# Shaping a minibinder against a bacterial protein-tyrosine-phosphatase

The binder covers a patch of loops and short helices on a bacterial protein-tyrosine-phosphatase, where aromatic rings lie among charged side chains.

Target sequence: MTRILFICHGNICRSPMAQFVLQHMVNERGLSGDFTIDSCAVSREELGNPVHPGTRRILAQHGIPVPAHRARQLQRQDYSRYDLLIAMEQKNLSGIRRIVGPDIQNKVHLLLCYTRSPGDIADPWYTGDFAPTYRDVTAGCQGLLQALGHI

Starting binder, 71 residues: QLLPLEEAIERFFEVVDRNRAAYRAFFARQGGERGAKLLDNLNGGPDVQASVRMFLRRHADAFRRFFAENQ

Binder helices 3 and 4 meet the target around its Trp125 and Tyr126. Every structure here is modelled, and every statement about binding is a computed prediction rather than a measurement. Each trial makes one mutation in the incumbent, the best binder so far.

## Trial 1

What does K37I do in helix 3, where lysine rests against target Tyr126? The mutation is predicted to be tolerated, and the incumbent stays. Isoleucine touches the same ring, suggesting that this contact needs no charge.

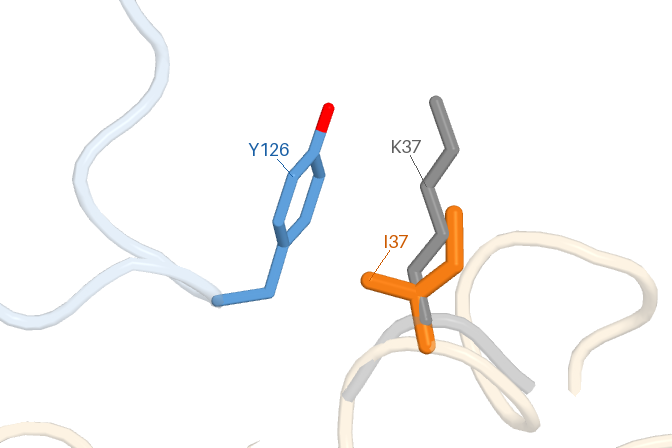
K37I beside target Tyr126, with the old side chain gray, the new one orange and target residues blue. The close-ups each come from a single predicted structure, whose polar contacts are dashed; the text follows the consensus of the predictions, so the two can differ.

## Trial 2

How does G45N affect a loop position with no stable target contact? The variant is predicted to bind more tightly and becomes the incumbent. Asparagine grazes target Thr127 and Gly128, while binder Asp47 gains a backbone hydrogen bond to target His52. The loop may be better seated.

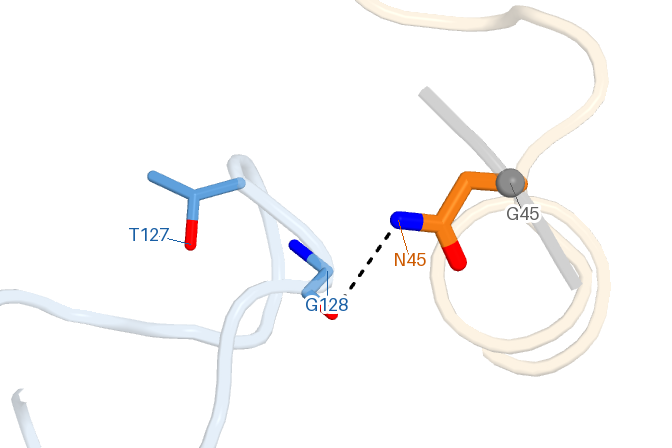
G45N with target Thr127 and Gly128.

## Trial 3

In helix 4, Ser51 hydrogen-bonds to target His52 and the backbone of Trp125, and also packs against that tryptophan. What follows from S51N? Binding is predicted to be much weaker. No reliable bound arrangement emerges, perhaps because the larger amide cannot fit where the hydroxyl did.

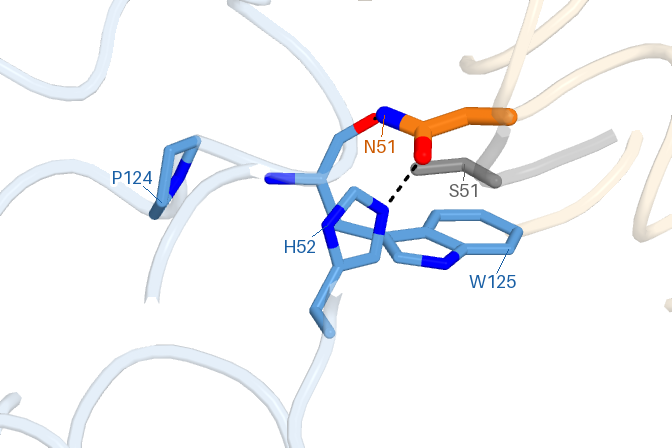
S51N with target His52, Pro124 and Trp125.

## Trial 4

What about S51Y, which offers a different hydroxyl where serine links target His52 and Trp125? It is predicted to be severely damaging. The binder's placement is again uncertain, and the ring is probably too bulky.

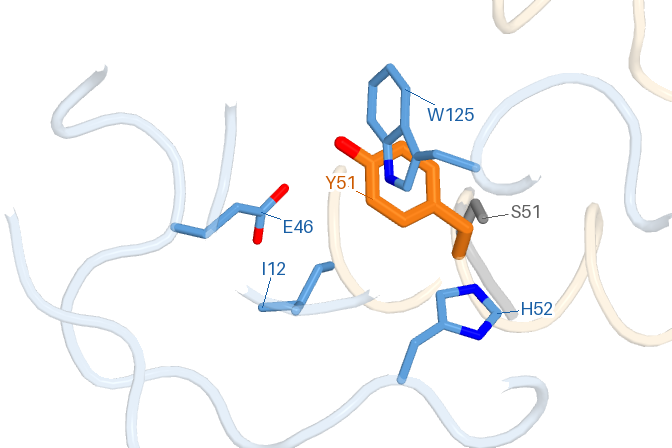
S51Y overlaid on the earlier design's pose, with target Ile12, Glu46, His52 and Trp125.

## Trial 5

How does A50L fare in helix 4, where alanine lies against target Pro53? The variant is predicted to bind far more weakly. Leucine still meets the proline, but binder Asp47 loses its bond to target His52, and binder Met54 leaves target Asn49. Extra bulk may displace the helix.

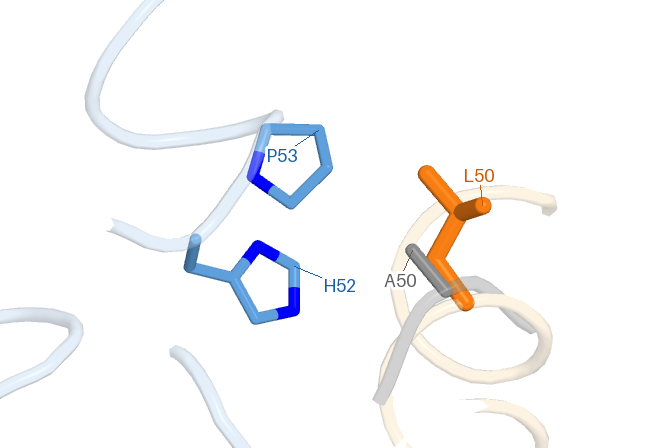
A50L with target His52 and Pro53.

## Trial 6

Arg34 in helix 3 forms salt bridges with target Glu45 and Asp123, hydrogen-bonds to His9 and Tyr126, and packs against both rings and Trp125. What does R34L do? It is predicted to be highly damaging. Leucine reaches only target Tyr126, and binder Arg58 loses its bond to the backbone of target Arg44. Losing the charge pairs is probably costly.

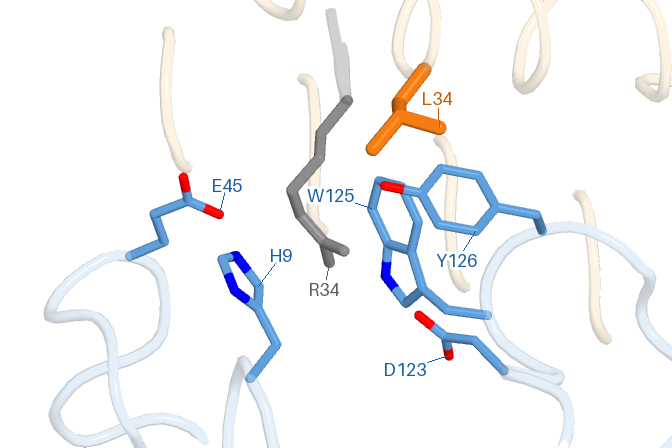
R34L with target His9, Glu45, Asp123, Trp125 and Tyr126.

## Trial 7

Can R34F put a ring in arginine's place among those target acids and aromatics? Much weaker binding is predicted. Phenylalanine only brushes target Glu45, although binder Met54 gains contact with target Trp125. A nonpolar ring cannot reproduce arginine's polar network, which likely explains the loss.

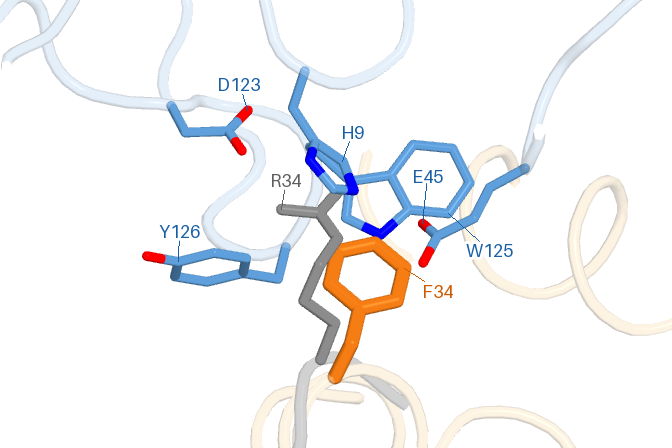
R34F with target His9, Glu45, Asp123, Trp125 and Tyr126.

## Trial 8

What if R34M replaces that salt-bridging arginine with a flexible, neutral chain? This variant is predicted to bind more weakly. Methionine packs against target Trp125, and nearby contacts shift. Flexibility may soften the loss relative to leucine or phenylalanine, but both salt bridges are gone.

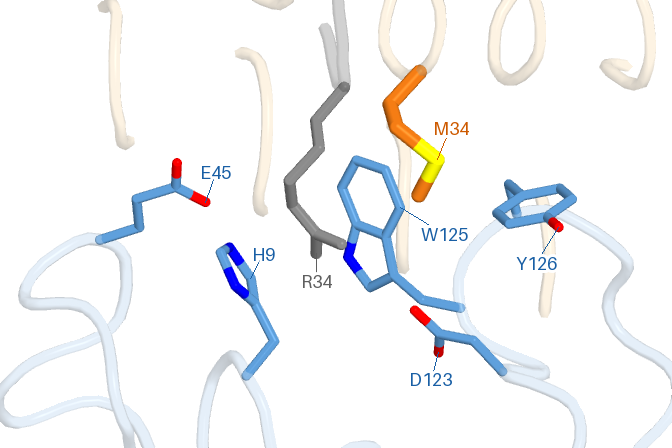
R34M with target His9, Glu45, Asp123, Trp125 and Tyr126.

## Trial 9

Asp47 in helix 4 pairs with target Arg57, touches Gly128 and Phe130, and bonds through its backbone to His52. Does D47E matter? Predicted binding is essentially unchanged, so aspartate stays. Glutamate trades the His52 bond for one to the backbone of target Gly54. Keeping the salt bridge and packing apparently suffices.

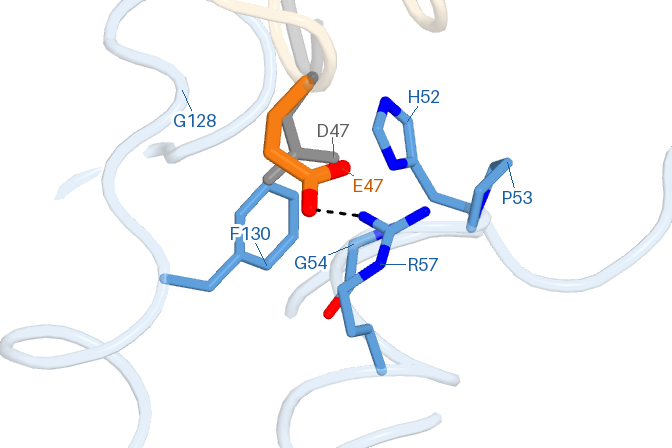
D47E with target His52, Pro53, Gly54, Arg57, Gly128 and Phe130.

## Trial 10

What does N45T do in the loop, where asparagine skims target Thr127 and Gly128? It is predicted to be damaging. Threonine makes no lasting target contact, and its branching may suit this turn less well.

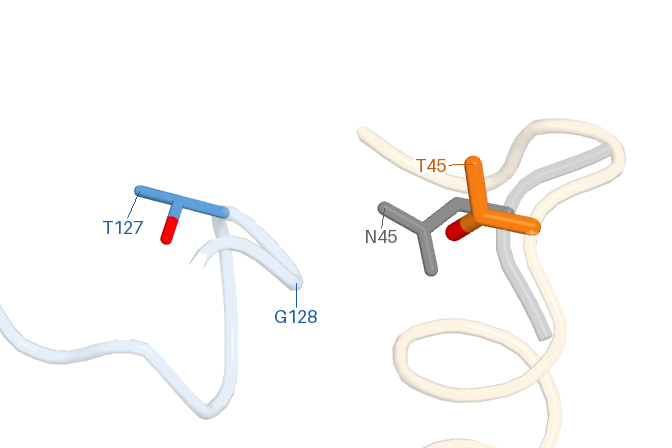
N45T with target Thr127 and Gly128.

## Trial 11

How does N45Y compare with asparagine's light touch on target Thr127 and Gly128? The binder is predicted to bind much more weakly. Tyrosine packs against Gly128, so contacts alone do not explain this. Asparagine may better accommodate the loop's backbone shape.

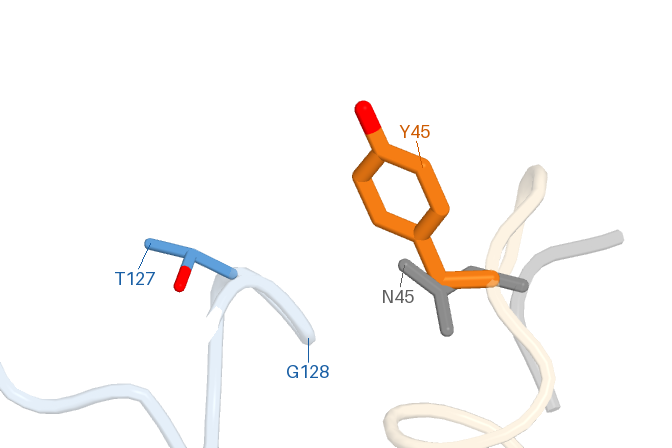
N45Y with target Thr127 and Gly128.

## Trial 12

What happens when R34Y puts a polar ring where arginine bridges target Glu45 and Asp123? The predicted damage is large. Tyrosine packs against target His9, Glu45, Trp125 and Tyr126 and hydrogen-bonds to Glu46. Even broad contact seems unable to replace the positive charge.

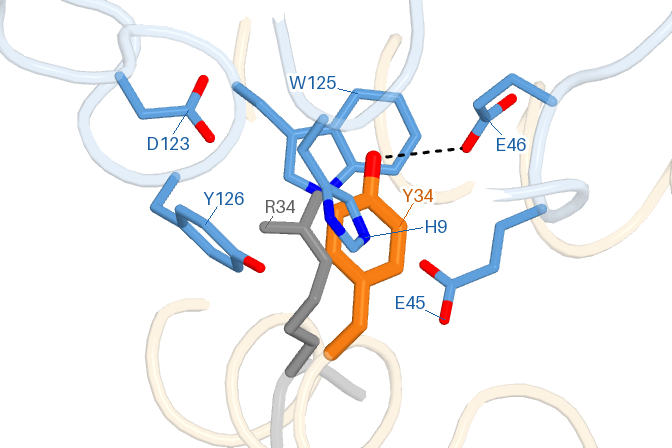
R34Y with target His9, Glu45, Glu46, Asp123, Trp125 and Tyr126.

## Trial 13

What comes of F55L in helix 4, where phenylalanine leans on target Trp125? The mutation is predicted to be advantageous and is carried forward. Leucine keeps that contact. Binder Leu38 and Asn41 gain packing against target Tyr126, while binder Arg34 leaves that ring and binder Asp47 leaves target Gly128. A smaller side chain may let the helices settle better.

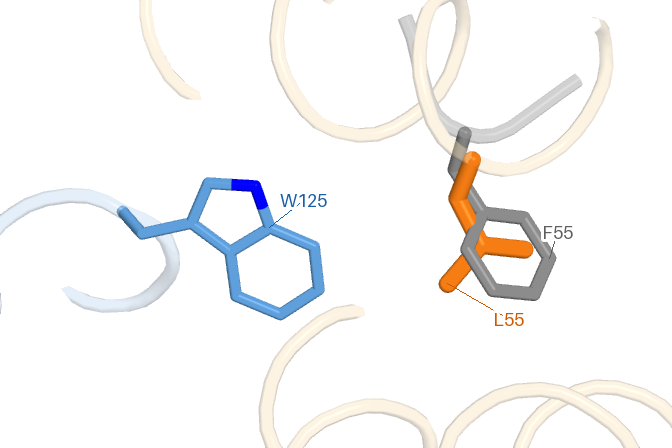
F55L with target Trp125.

## Trial 14

What is the effect of V52A, at a helix 4 position without persistent target contact? Tighter binding is predicted, making this the incumbent. Alanine also stays clear of the target, but binder Arg34 now packs against target Tyr126, and binder Met54 against target His52. The benefit is probably indirect, through the binder's own packing.

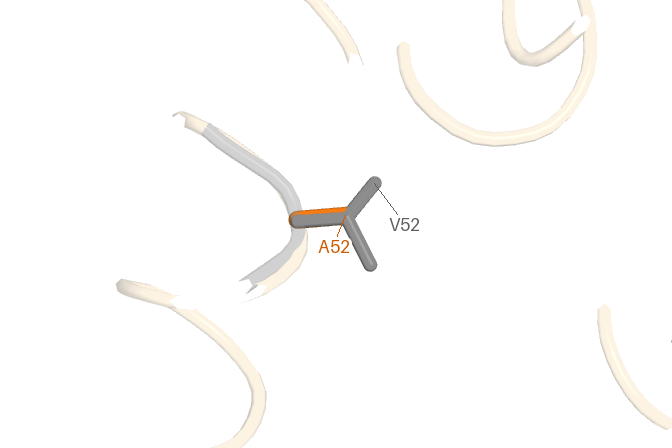
V52A, with no target residue near enough to draw.

## Trial 15

With Ala52 in the binder, what if L55F restores the ring where leucine meets target Trp125? The reversal is predicted to bind more weakly. Phenylalanine still touches Trp125, and binder Met54 gains target Asn49, but both contacts gained in trial 14 disappear. Leucine again seems the better fit.

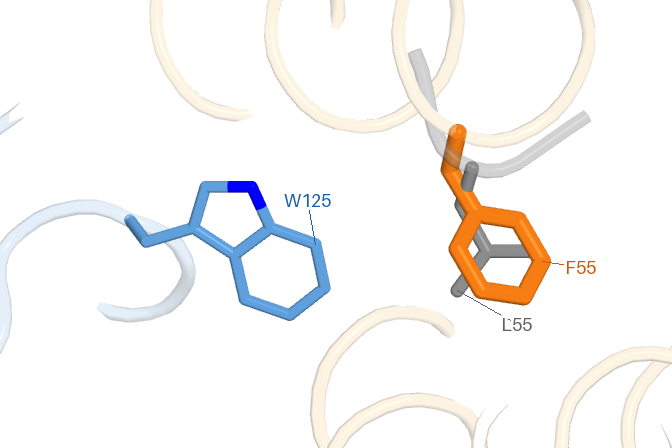
L55F with target Trp125.

## Trial 16

Asn41 in helix 3 hydrogen-bonds to the backbone of target Tyr126. How does N41T fare? It is predicted to be strongly damaging. Threonine keeps the bond, but the contacts gained in trial 14 are lost, and binder Lys37 approaches the like-charged target Lys91. The shorter side chain may draw the binder into a poorer position.

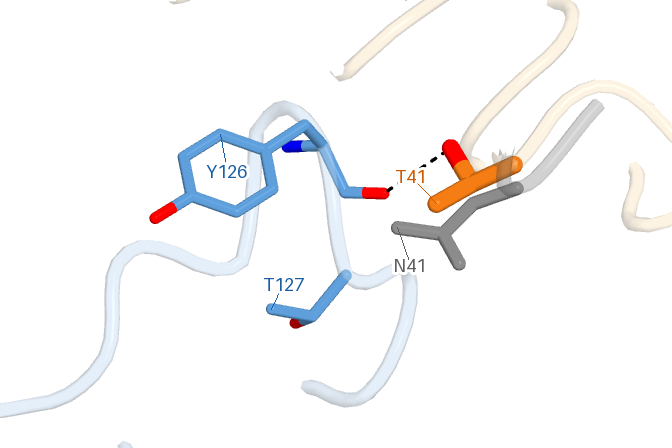
N41T with target Tyr126 and Thr127.

## Trial 17

What does M54V change in helix 4, where methionine lies against target Ile12 and His52? The variant is predicted to bind far more weakly. Valine merely grazes target Glu46 and Asn49, and probably lacks the reach to fill methionine's space.

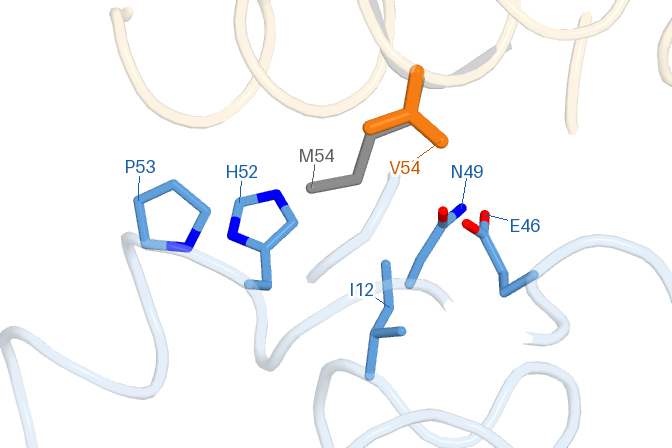
M54V with target Ile12, Glu46, Asn49, His52 and Pro53.

## Trial 18

Arg58 in helix 4 forms salt bridges with target Glu45 and Glu46, also packing against Glu45 and bonding to its backbone. What does R58Y bring? The variant is predicted to bind more tightly and becomes the incumbent. Tyrosine lies against target Arg44 and Glu45, and binder Met54 gains target Glu46. Ring packing may outweigh salt bridges that compete with water.

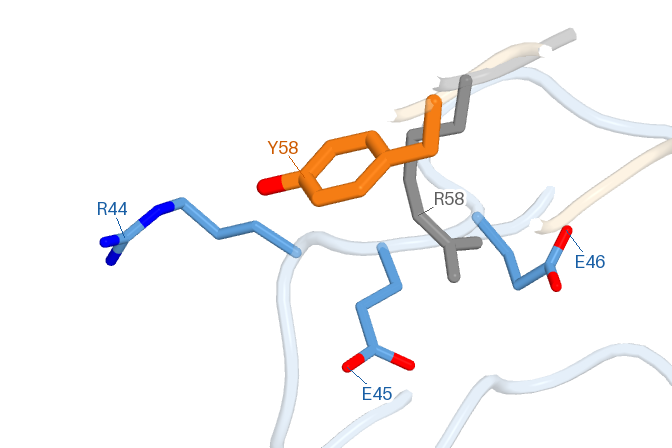
R58Y with target Arg44, Glu45 and Glu46.

## The final design

The best design carries G45N+V52A+F55L+R58Y and is predicted to bind far more tightly than the start, with a confidently modelled interface.

Final sequence: QLLPLEEAIERFFEVVDRNRAAYRAFFARQGGERGAKLLDNLNGNPDVQASARMLLRYHADAFRRFFAENQ

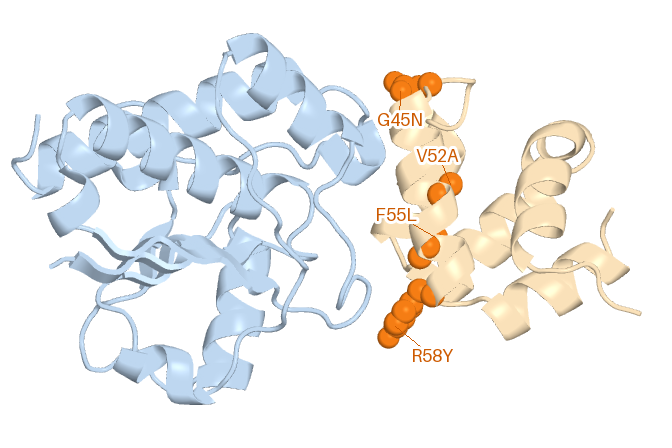
The final complex, with the target pale blue, the binder pale orange and side chains that differ from the start as orange spheres.

## What this target wants

In binder helix 3, the predictions favor arginine at 34, pairing with target Glu45 and Asp123, and asparagine at 41, bonding to the backbone of target Tyr126. Position 37 accepts lysine or isoleucine against that ring. At binder loop position 45, asparagine is preferred.

In helix 4, they favor an acid at 47 facing target Arg57, alanines at 50 and 52, and serine at 51 between target His52 and Trp125. Long, flexible methionine suits binder position 54, leucine suits 55, and tyrosine suits 58.

The predictions argue against neutral replacements at binder position 34, extra bulk at 50 or 51, threonine or tyrosine at 45, and short, branched side chains at 41 or 54.